# Varying a nanobody against a bacterial enamine/imine deaminase

The surface this nanobody covered on its target, a bacterial enamine/imine deaminase, was mostly the exposed side of a helix, with loops around its edges. Acidic and other polar side chains lay beside a small hydrophobic patch of alanine and leucine.

The target sequence: MTIERIETSKRMSRIVKHNGTIYLCGQVCQDATKDITEQTQTMLDKVEALLLQAGSDKKHILSATIYVKDMSYFSEMNAVWDAWVIEGYAPARACVAAKMAREALLVEISVVAAEIQA

The starting nanobody, 121 residues long: QVQLVETGGGLVQPGGSLRLSCTASGFTFKKNYMHWVRQAPGKGLEWLSGIFNYSGYAFYADSVKGRFTISRDNAKNTLYLQMNSLQPDDTAVYFCAKSSPGLRRSDLIYWGQGTQVTVSS

All structures and binding changes described here were predicted by computation, and none was measured. Residues are numbered sequentially along each chain, without an antibody numbering scheme.

In the starting model, the nanobody's second binding loop, CDR2, lay along the helix, while Y33 in CDR1 reached target E48 and K58. Each variant was built from the best design so far, called the parent sequence, and compared with it.

## Y33H and Y54L

Computed against the parent sequence, Y33H with Y54L was negative for binding. Binder Y33 had hydrogen-bonded to target E48 and K58, and Y54 in CDR2 had rested against target Q41 and D45. Histidine has a shorter reach than tyrosine, and leucine lacks its flat ring. Either loss could have mattered, but the variant could not be placed reliably on the target.

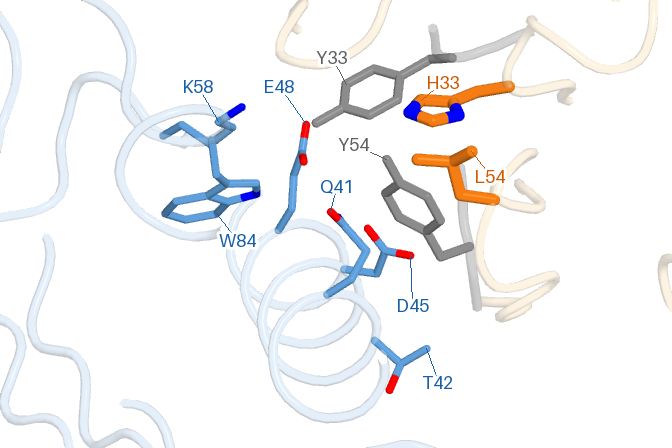
Y33H and Y54L, with old side chains in gray, new ones in orange, and target Q41, T42, D45, E48, K58 and W84 in blue. Dashes in these pictures mark polar contacts in a single prediction; a bond that most other predictions lack is treated as absent in the text.

## F52K and R104Y

Against the parent sequence, F52K with R104Y likely lost on predicted binding. Binder F52 in CDR2 had covered target D45, E48, A49 and L52, whereas R104 in CDR3 only grazed target D57 and I116. Replacing a central hydrophobic ring with a charge seems the likelier problem, though the substitutions came together and their new contacts were uncertain.

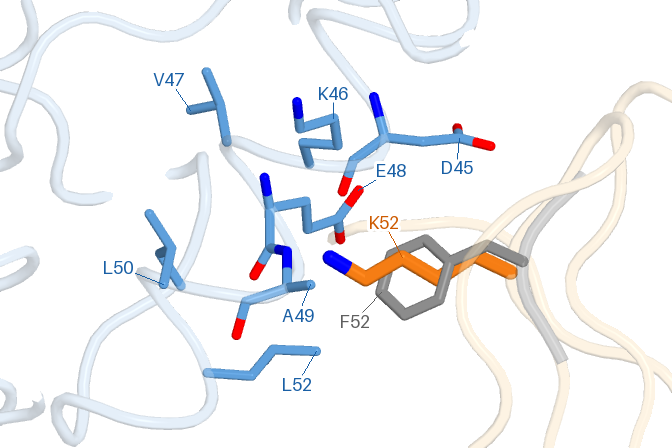
F52K, laid onto the parent's pose, beside target residues D45 through L50 and L52.

## S55Q

For S55Q, the prediction was weaker binding than the parent sequence. Binder S55 in CDR2 had sat against target T42 and D45, hydrogen-bonding to D45 through its hydroxyl and to Q30 and D45 through its backbone. Glutamine is also polar, but may be too long to reproduce that arrangement. No dependable pose emerged to check this.

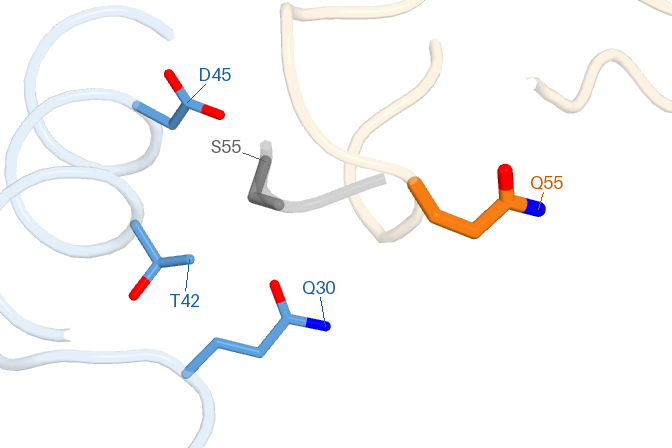
S55Q, superimposed on the parent's pose, with target Q30, T42 and D45.

## F52S

Computational scoring of F52S against the target placed it below the parent sequence. The binder's phenylalanine had spanned the helix from target D45 to L52, a distance that a small, polar serine cannot cover. Lost hydrophobic packing is a reasonable inference, although the variant's position on the target was unresolved.

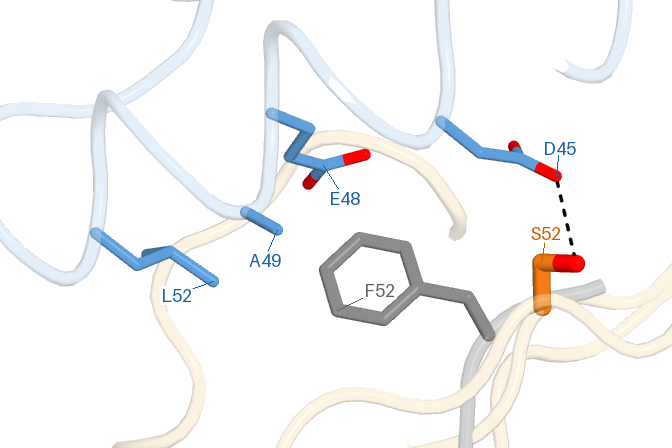
F52S with target D45, E48, A49 and L52.

## S55L

In models of the complex, the S55L variant bound less favorably than the parent sequence. Leucine removed the hydroxyl that had bonded to target D45 and offered the carboxylate only hydrocarbon in return. That mismatch may explain the result, but the new contacts could not be assigned with confidence.

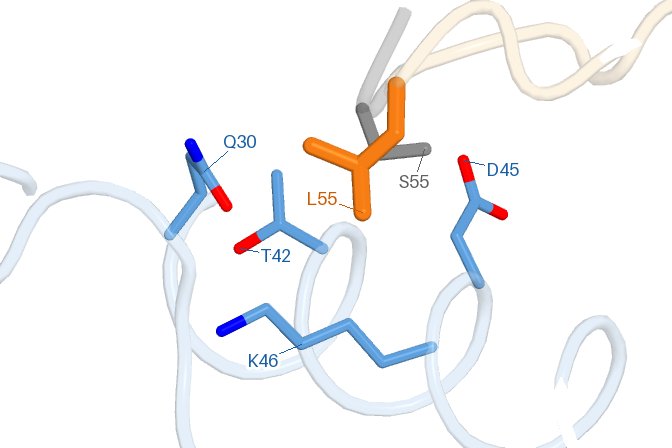
S55L with target Q30, T42, D45 and K46.

## S55G

The computed effect of S55G, relative to the parent sequence, was negative for binding. Glycine adds no bulk, so crowding alone could not account for the losses at this position. The missing hydroxyl bond to target D45 was a plausible common cause, perhaps compounded here by a more flexible loop. Again, the pose was uncertain.

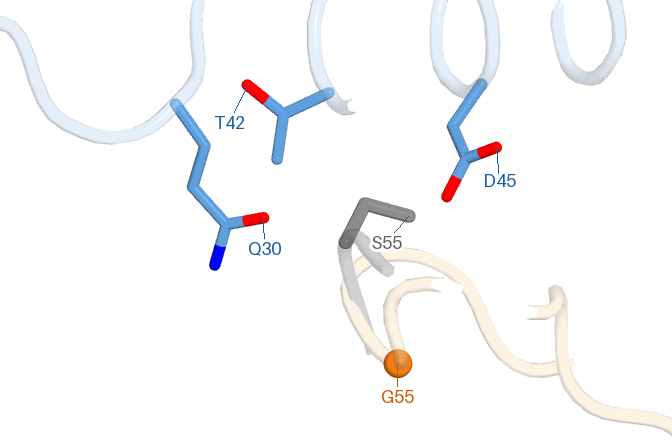
S55G, overlaid on the parent's pose, with target Q30, T42 and D45.

## N53P and P101I

Against the parent sequence, N53P with P101I was predicted to win on binding by a large margin. Binder position 53 in CDR2 only brushed target D45, both before and after. In CDR3, P101 had made no steady contact, while I101 lightly touched target E48, K58 and I86.

Such faint contacts hardly explain so large a gain. Proline restricts the backbone, so adding one may have steadied CDR2, and removing one may have let CDR3 settle differently. Neither substitution was tested alone, and both were carried forward.

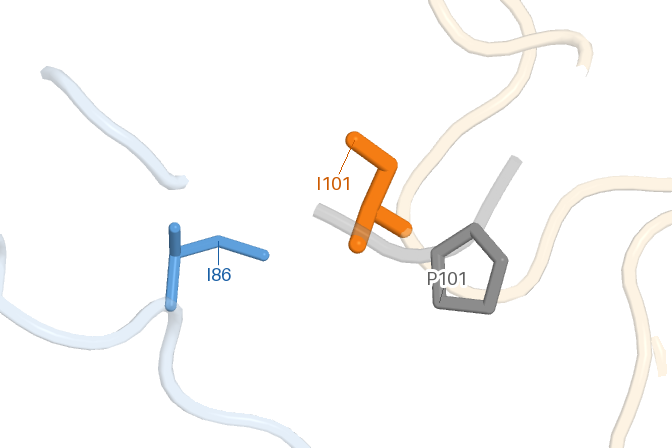
P101I with target I86.

## L108I

For L108I, the prediction was improved binding relative to the new parent sequence. This CDR3 position made no lasting contact with the target as either leucine or isoleucine, so the contacts offer no explanation. Branching closer to the backbone might have influenced the loop's shape. The substitution was kept.

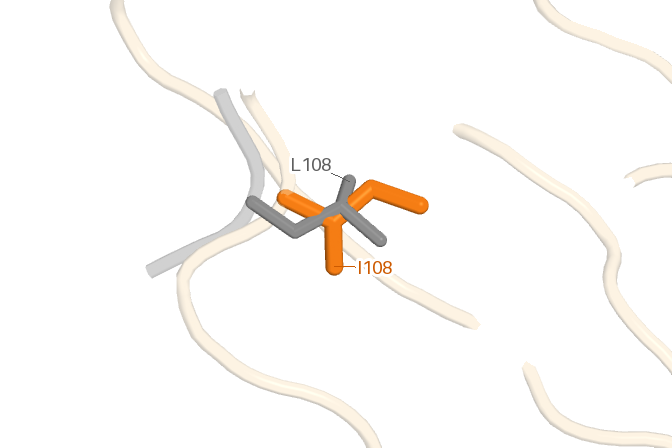
L108I, with no target residue near enough to be drawn.

## L103V

Scoring of the modelled L103V complex placed it below the parent sequence. Binder L103 in CDR3 had leaned on target L52, while the shorter valine only skimmed E48 and L52. Next door, binder R104 lost the salt bridge it had by then formed with target D57 and settled against target L52. Shortening the side chain may have disturbed the fit of this stretch of loop, and leucine stayed.

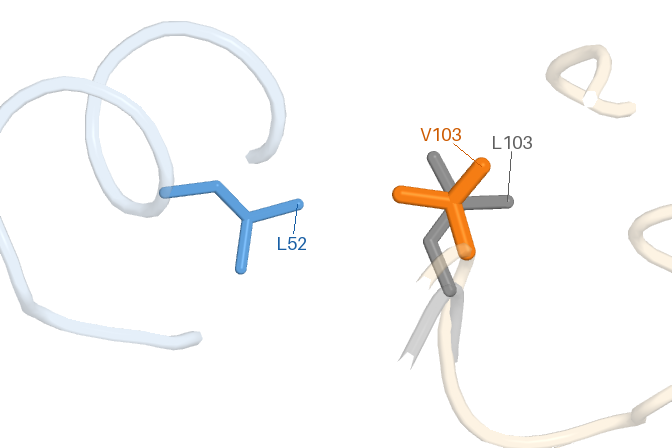
L103V with target L52.

## Y57I

In the modelled complex, the Y57I variant bound more favorably than the parent sequence. In that parent, binder Y57 in CDR2 rested on target A49 alone, whereas isoleucine engaged both K46 and A49. A compact, branched side chain may fit better against alanine's methyl group and the hydrocarbon stem of lysine. Y57I joined N53P, P101I and L108I in the parent sequence.

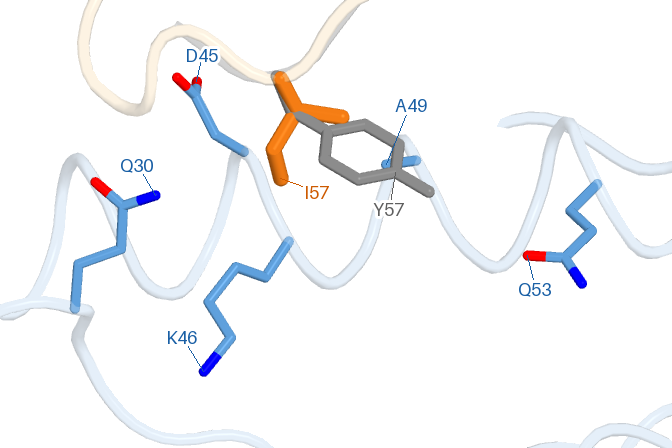
Y57I with target Q30, D45, K46, A49 and Q53.

## Y54F and L103I

Computed against the parent sequence, Y54F with L103I was roughly flat for binding. Binder F54 preserved the tyrosine's contacts with target Q41 and D45 and added T42. Binder I103 traded target L52 for packing and a backbone hydrogen bond with E48.

Elsewhere, binder P53 closed in on target D45 and the I101 backbone bonded to target K58, but binder F52 lost touch with target L52. The tyrosine hydroxyl looked dispensable, though gains and losses could have cancelled. Neither substitution was kept.

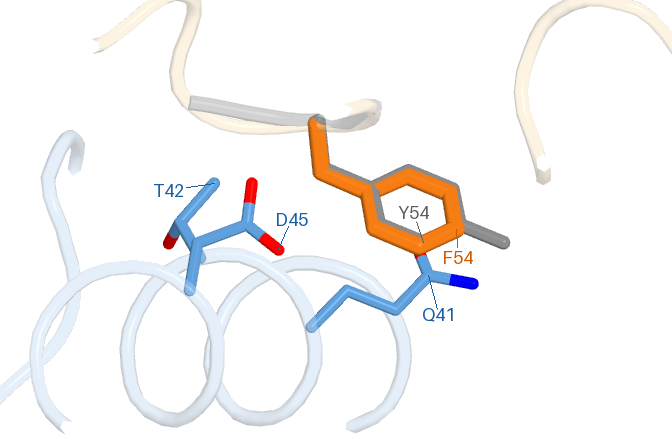
Y54F with target Q41, T42 and D45.

## R104H

Against the parent sequence, R104H likely tied on predicted binding. The binder's arginine had formed a salt bridge with target D57 and a hydrogen bond to the backbone of S56. Histidine lay against target L52 instead, and binder I101 gained a backbone hydrogen bond to target K58. Either these contacts compensated, or the arginine's bonds were worth little, as is common where water competes for them. The parent kept R104.

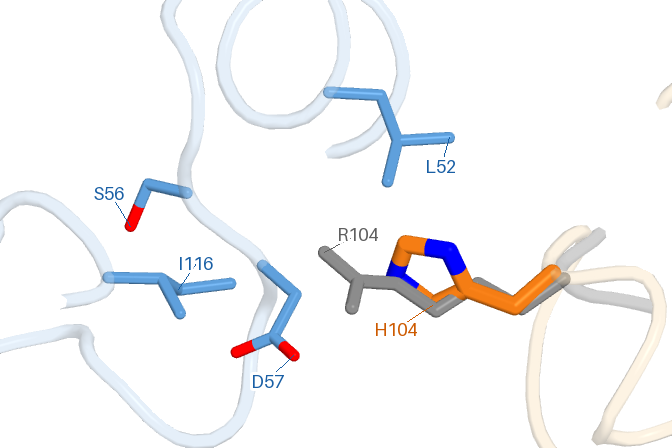
R104H with target L52, S56, D57 and I116.

## P53H and S55K

For P53H with S55K, the prediction was far weaker binding than the parent sequence. The pair removed both a backbone constraint in CDR2 and the serine hydroxyl that bonded to target D45. Lysine might look like a natural partner for aspartate, but opposite charges need a geometry that lets them meet. With no trustworthy pose and two simultaneous substitutions, the cause remained open.

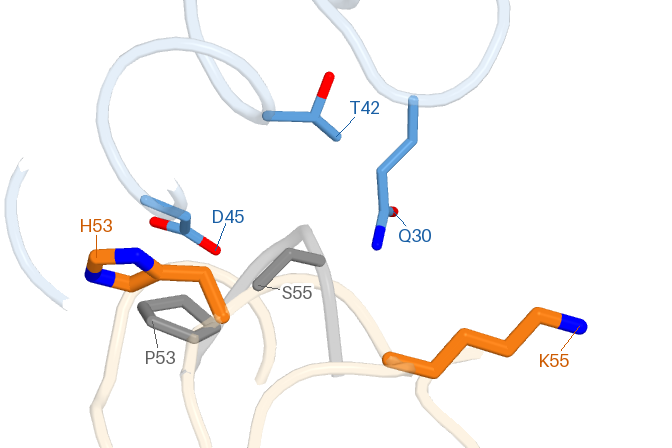
P53H and S55K, laid onto the parent's pose, with target Q30, T42 and D45.

## S55I

Computational scoring placed S55I far below the parent sequence. Isoleucine pressed against target Q30, T42, D45 and K46 and retained the backbone bond to D45, but the side-chain bond to D45 and the backbone bond to Q30 disappeared. Binder I57 also lost contact with target K46.

New contacts from binder Y54 to target T42 and from binder I101 to target K58 did not make up the difference. As with the other replacements for S55, the result suggested that serine's close hydrogen bonding mattered more than extra packing.

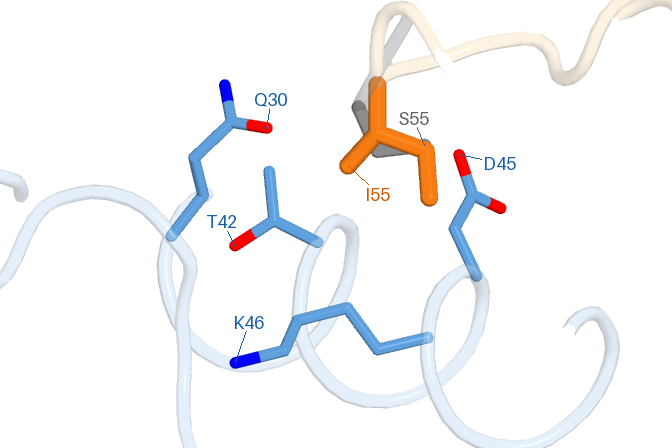
S55I with target Q30, T42, D45 and K46.

## F52N

In models of the complex, the F52N variant bound far less favorably than the parent sequence. Asparagine touched target D45 and hydrogen-bonded to its backbone, but gave up E48, A49 and L52. Binder R104 also shifted onto target L52 and lost its bond to S56. The added polar contact was apparently a poor exchange for covering the hydrophobic patch.

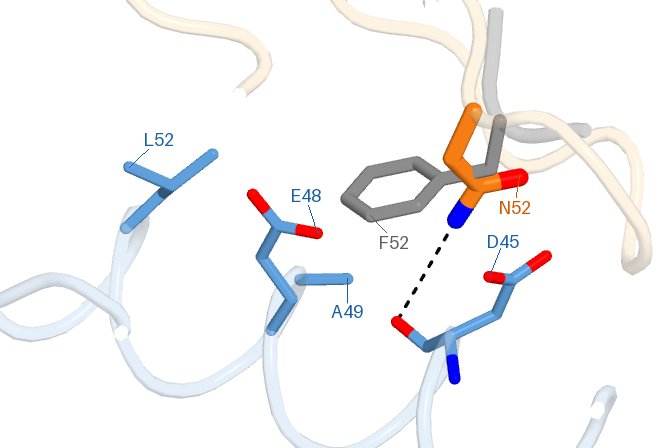
F52N with target D45, E48, A49 and L52.

## F52L

The computed effect of F52L was about flat for binding, leaving the parent sequence unchanged. Leucine still lay against target D45, E48 and A49, although it no longer reached the target's own L52. Alongside the serine, asparagine and lysine variants, this suggested that the position needed hydrophobic bulk, with or without an aromatic ring.

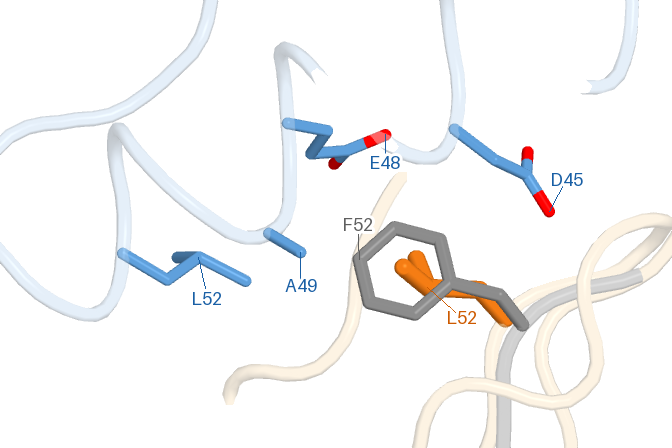
F52L with target D45, E48, A49 and L52.

## Y33F

Against the parent sequence, Y33F was predicted to lose on binding. Removing just the hydroxyl from this CDR1 residue eliminated the hydrogen bonds to target E48 and K58, and the ring was left only grazing E48. A tyrosine hydroxyl can both donate and accept hydrogen bonds, which probably suited it to this pair of oppositely charged residues.

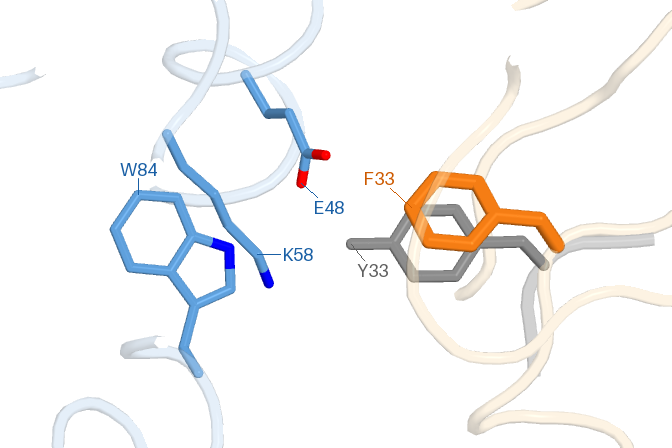
Y33F with target E48, K58 and W84.

## Y54M

For Y54M, the prediction was greatly weakened binding relative to the parent sequence. Methionine kept the backbone bond to target D45 and the contact with Q41, but its side chain left D45 and reached E38. A flat, rigid ring may sit better on this part of the helix. That would fit the tie with phenylalanine and the loss with leucine, although each came with a second substitution.

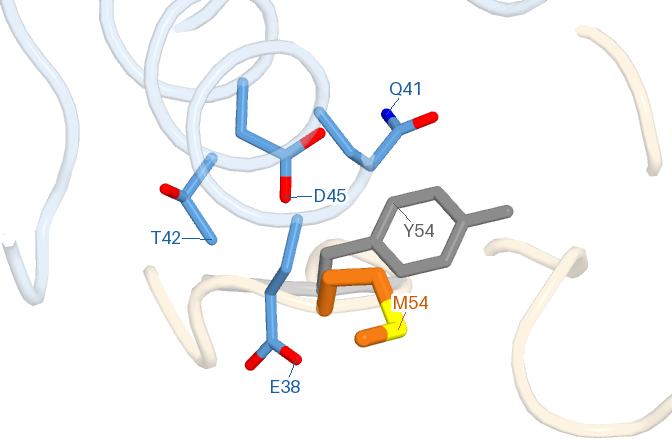
Y54M with target E38, Q41, T42 and D45.

## The resulting design

The highest-ranked design carried N53P, Y57I, P101I and L108I. Its predicted binding was far better than that of the starting nanobody, and its interface was modelled with confidence.

Its sequence: QVQLVETGGGLVQPGGSLRLSCTASGFTFKKNYMHWVRQAPGKGLEWLSGIFPYSGIAFYADSVKGRFTISRDNAKNTLYLQMNSLQPDDTAVYFCAKSSIGLRRSDIIYWGQGTQVTVSS

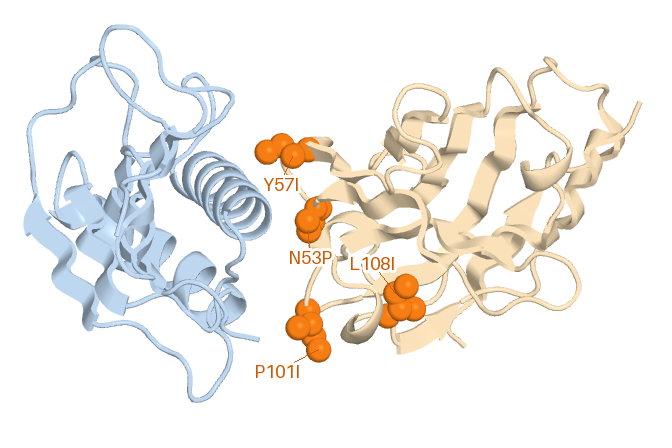
The whole final complex, with the target in pale blue, the binder in pale orange, and side chains that differ from the start as orange spheres.

## What this target wants from a binder

The predictions favored an interface carried by binder positions 33, 52, 54 and 55. They preferred tyrosine at 33 to bond with target E48 and K58, and a sizeable hydrophobic residue at 52, either phenylalanine or leucine, to cover the helix around target A49. An aromatic ring appeared to suit position 54, against target Q41 and D45. At 55, serine and its hydrogen bond to target D45 outranked every alternative tried.

Around that core, the models favored isoleucine at binder position 57 against target K46 and A49, with the unvaried F59 covering target A49 and L52. They also favored binder P53 and I101 as a pair, and I108, possibly through loop shape. Position 104 tolerated histidine, and 103 accepted isoleucine in the company of Y54F.

The changes to avoid, according to these predictions, were a polar residue at binder position 52, a nonaromatic one at 54, any of the tested replacements for S55, loss of the Y33 hydroxyl, and shortening L103 to valine.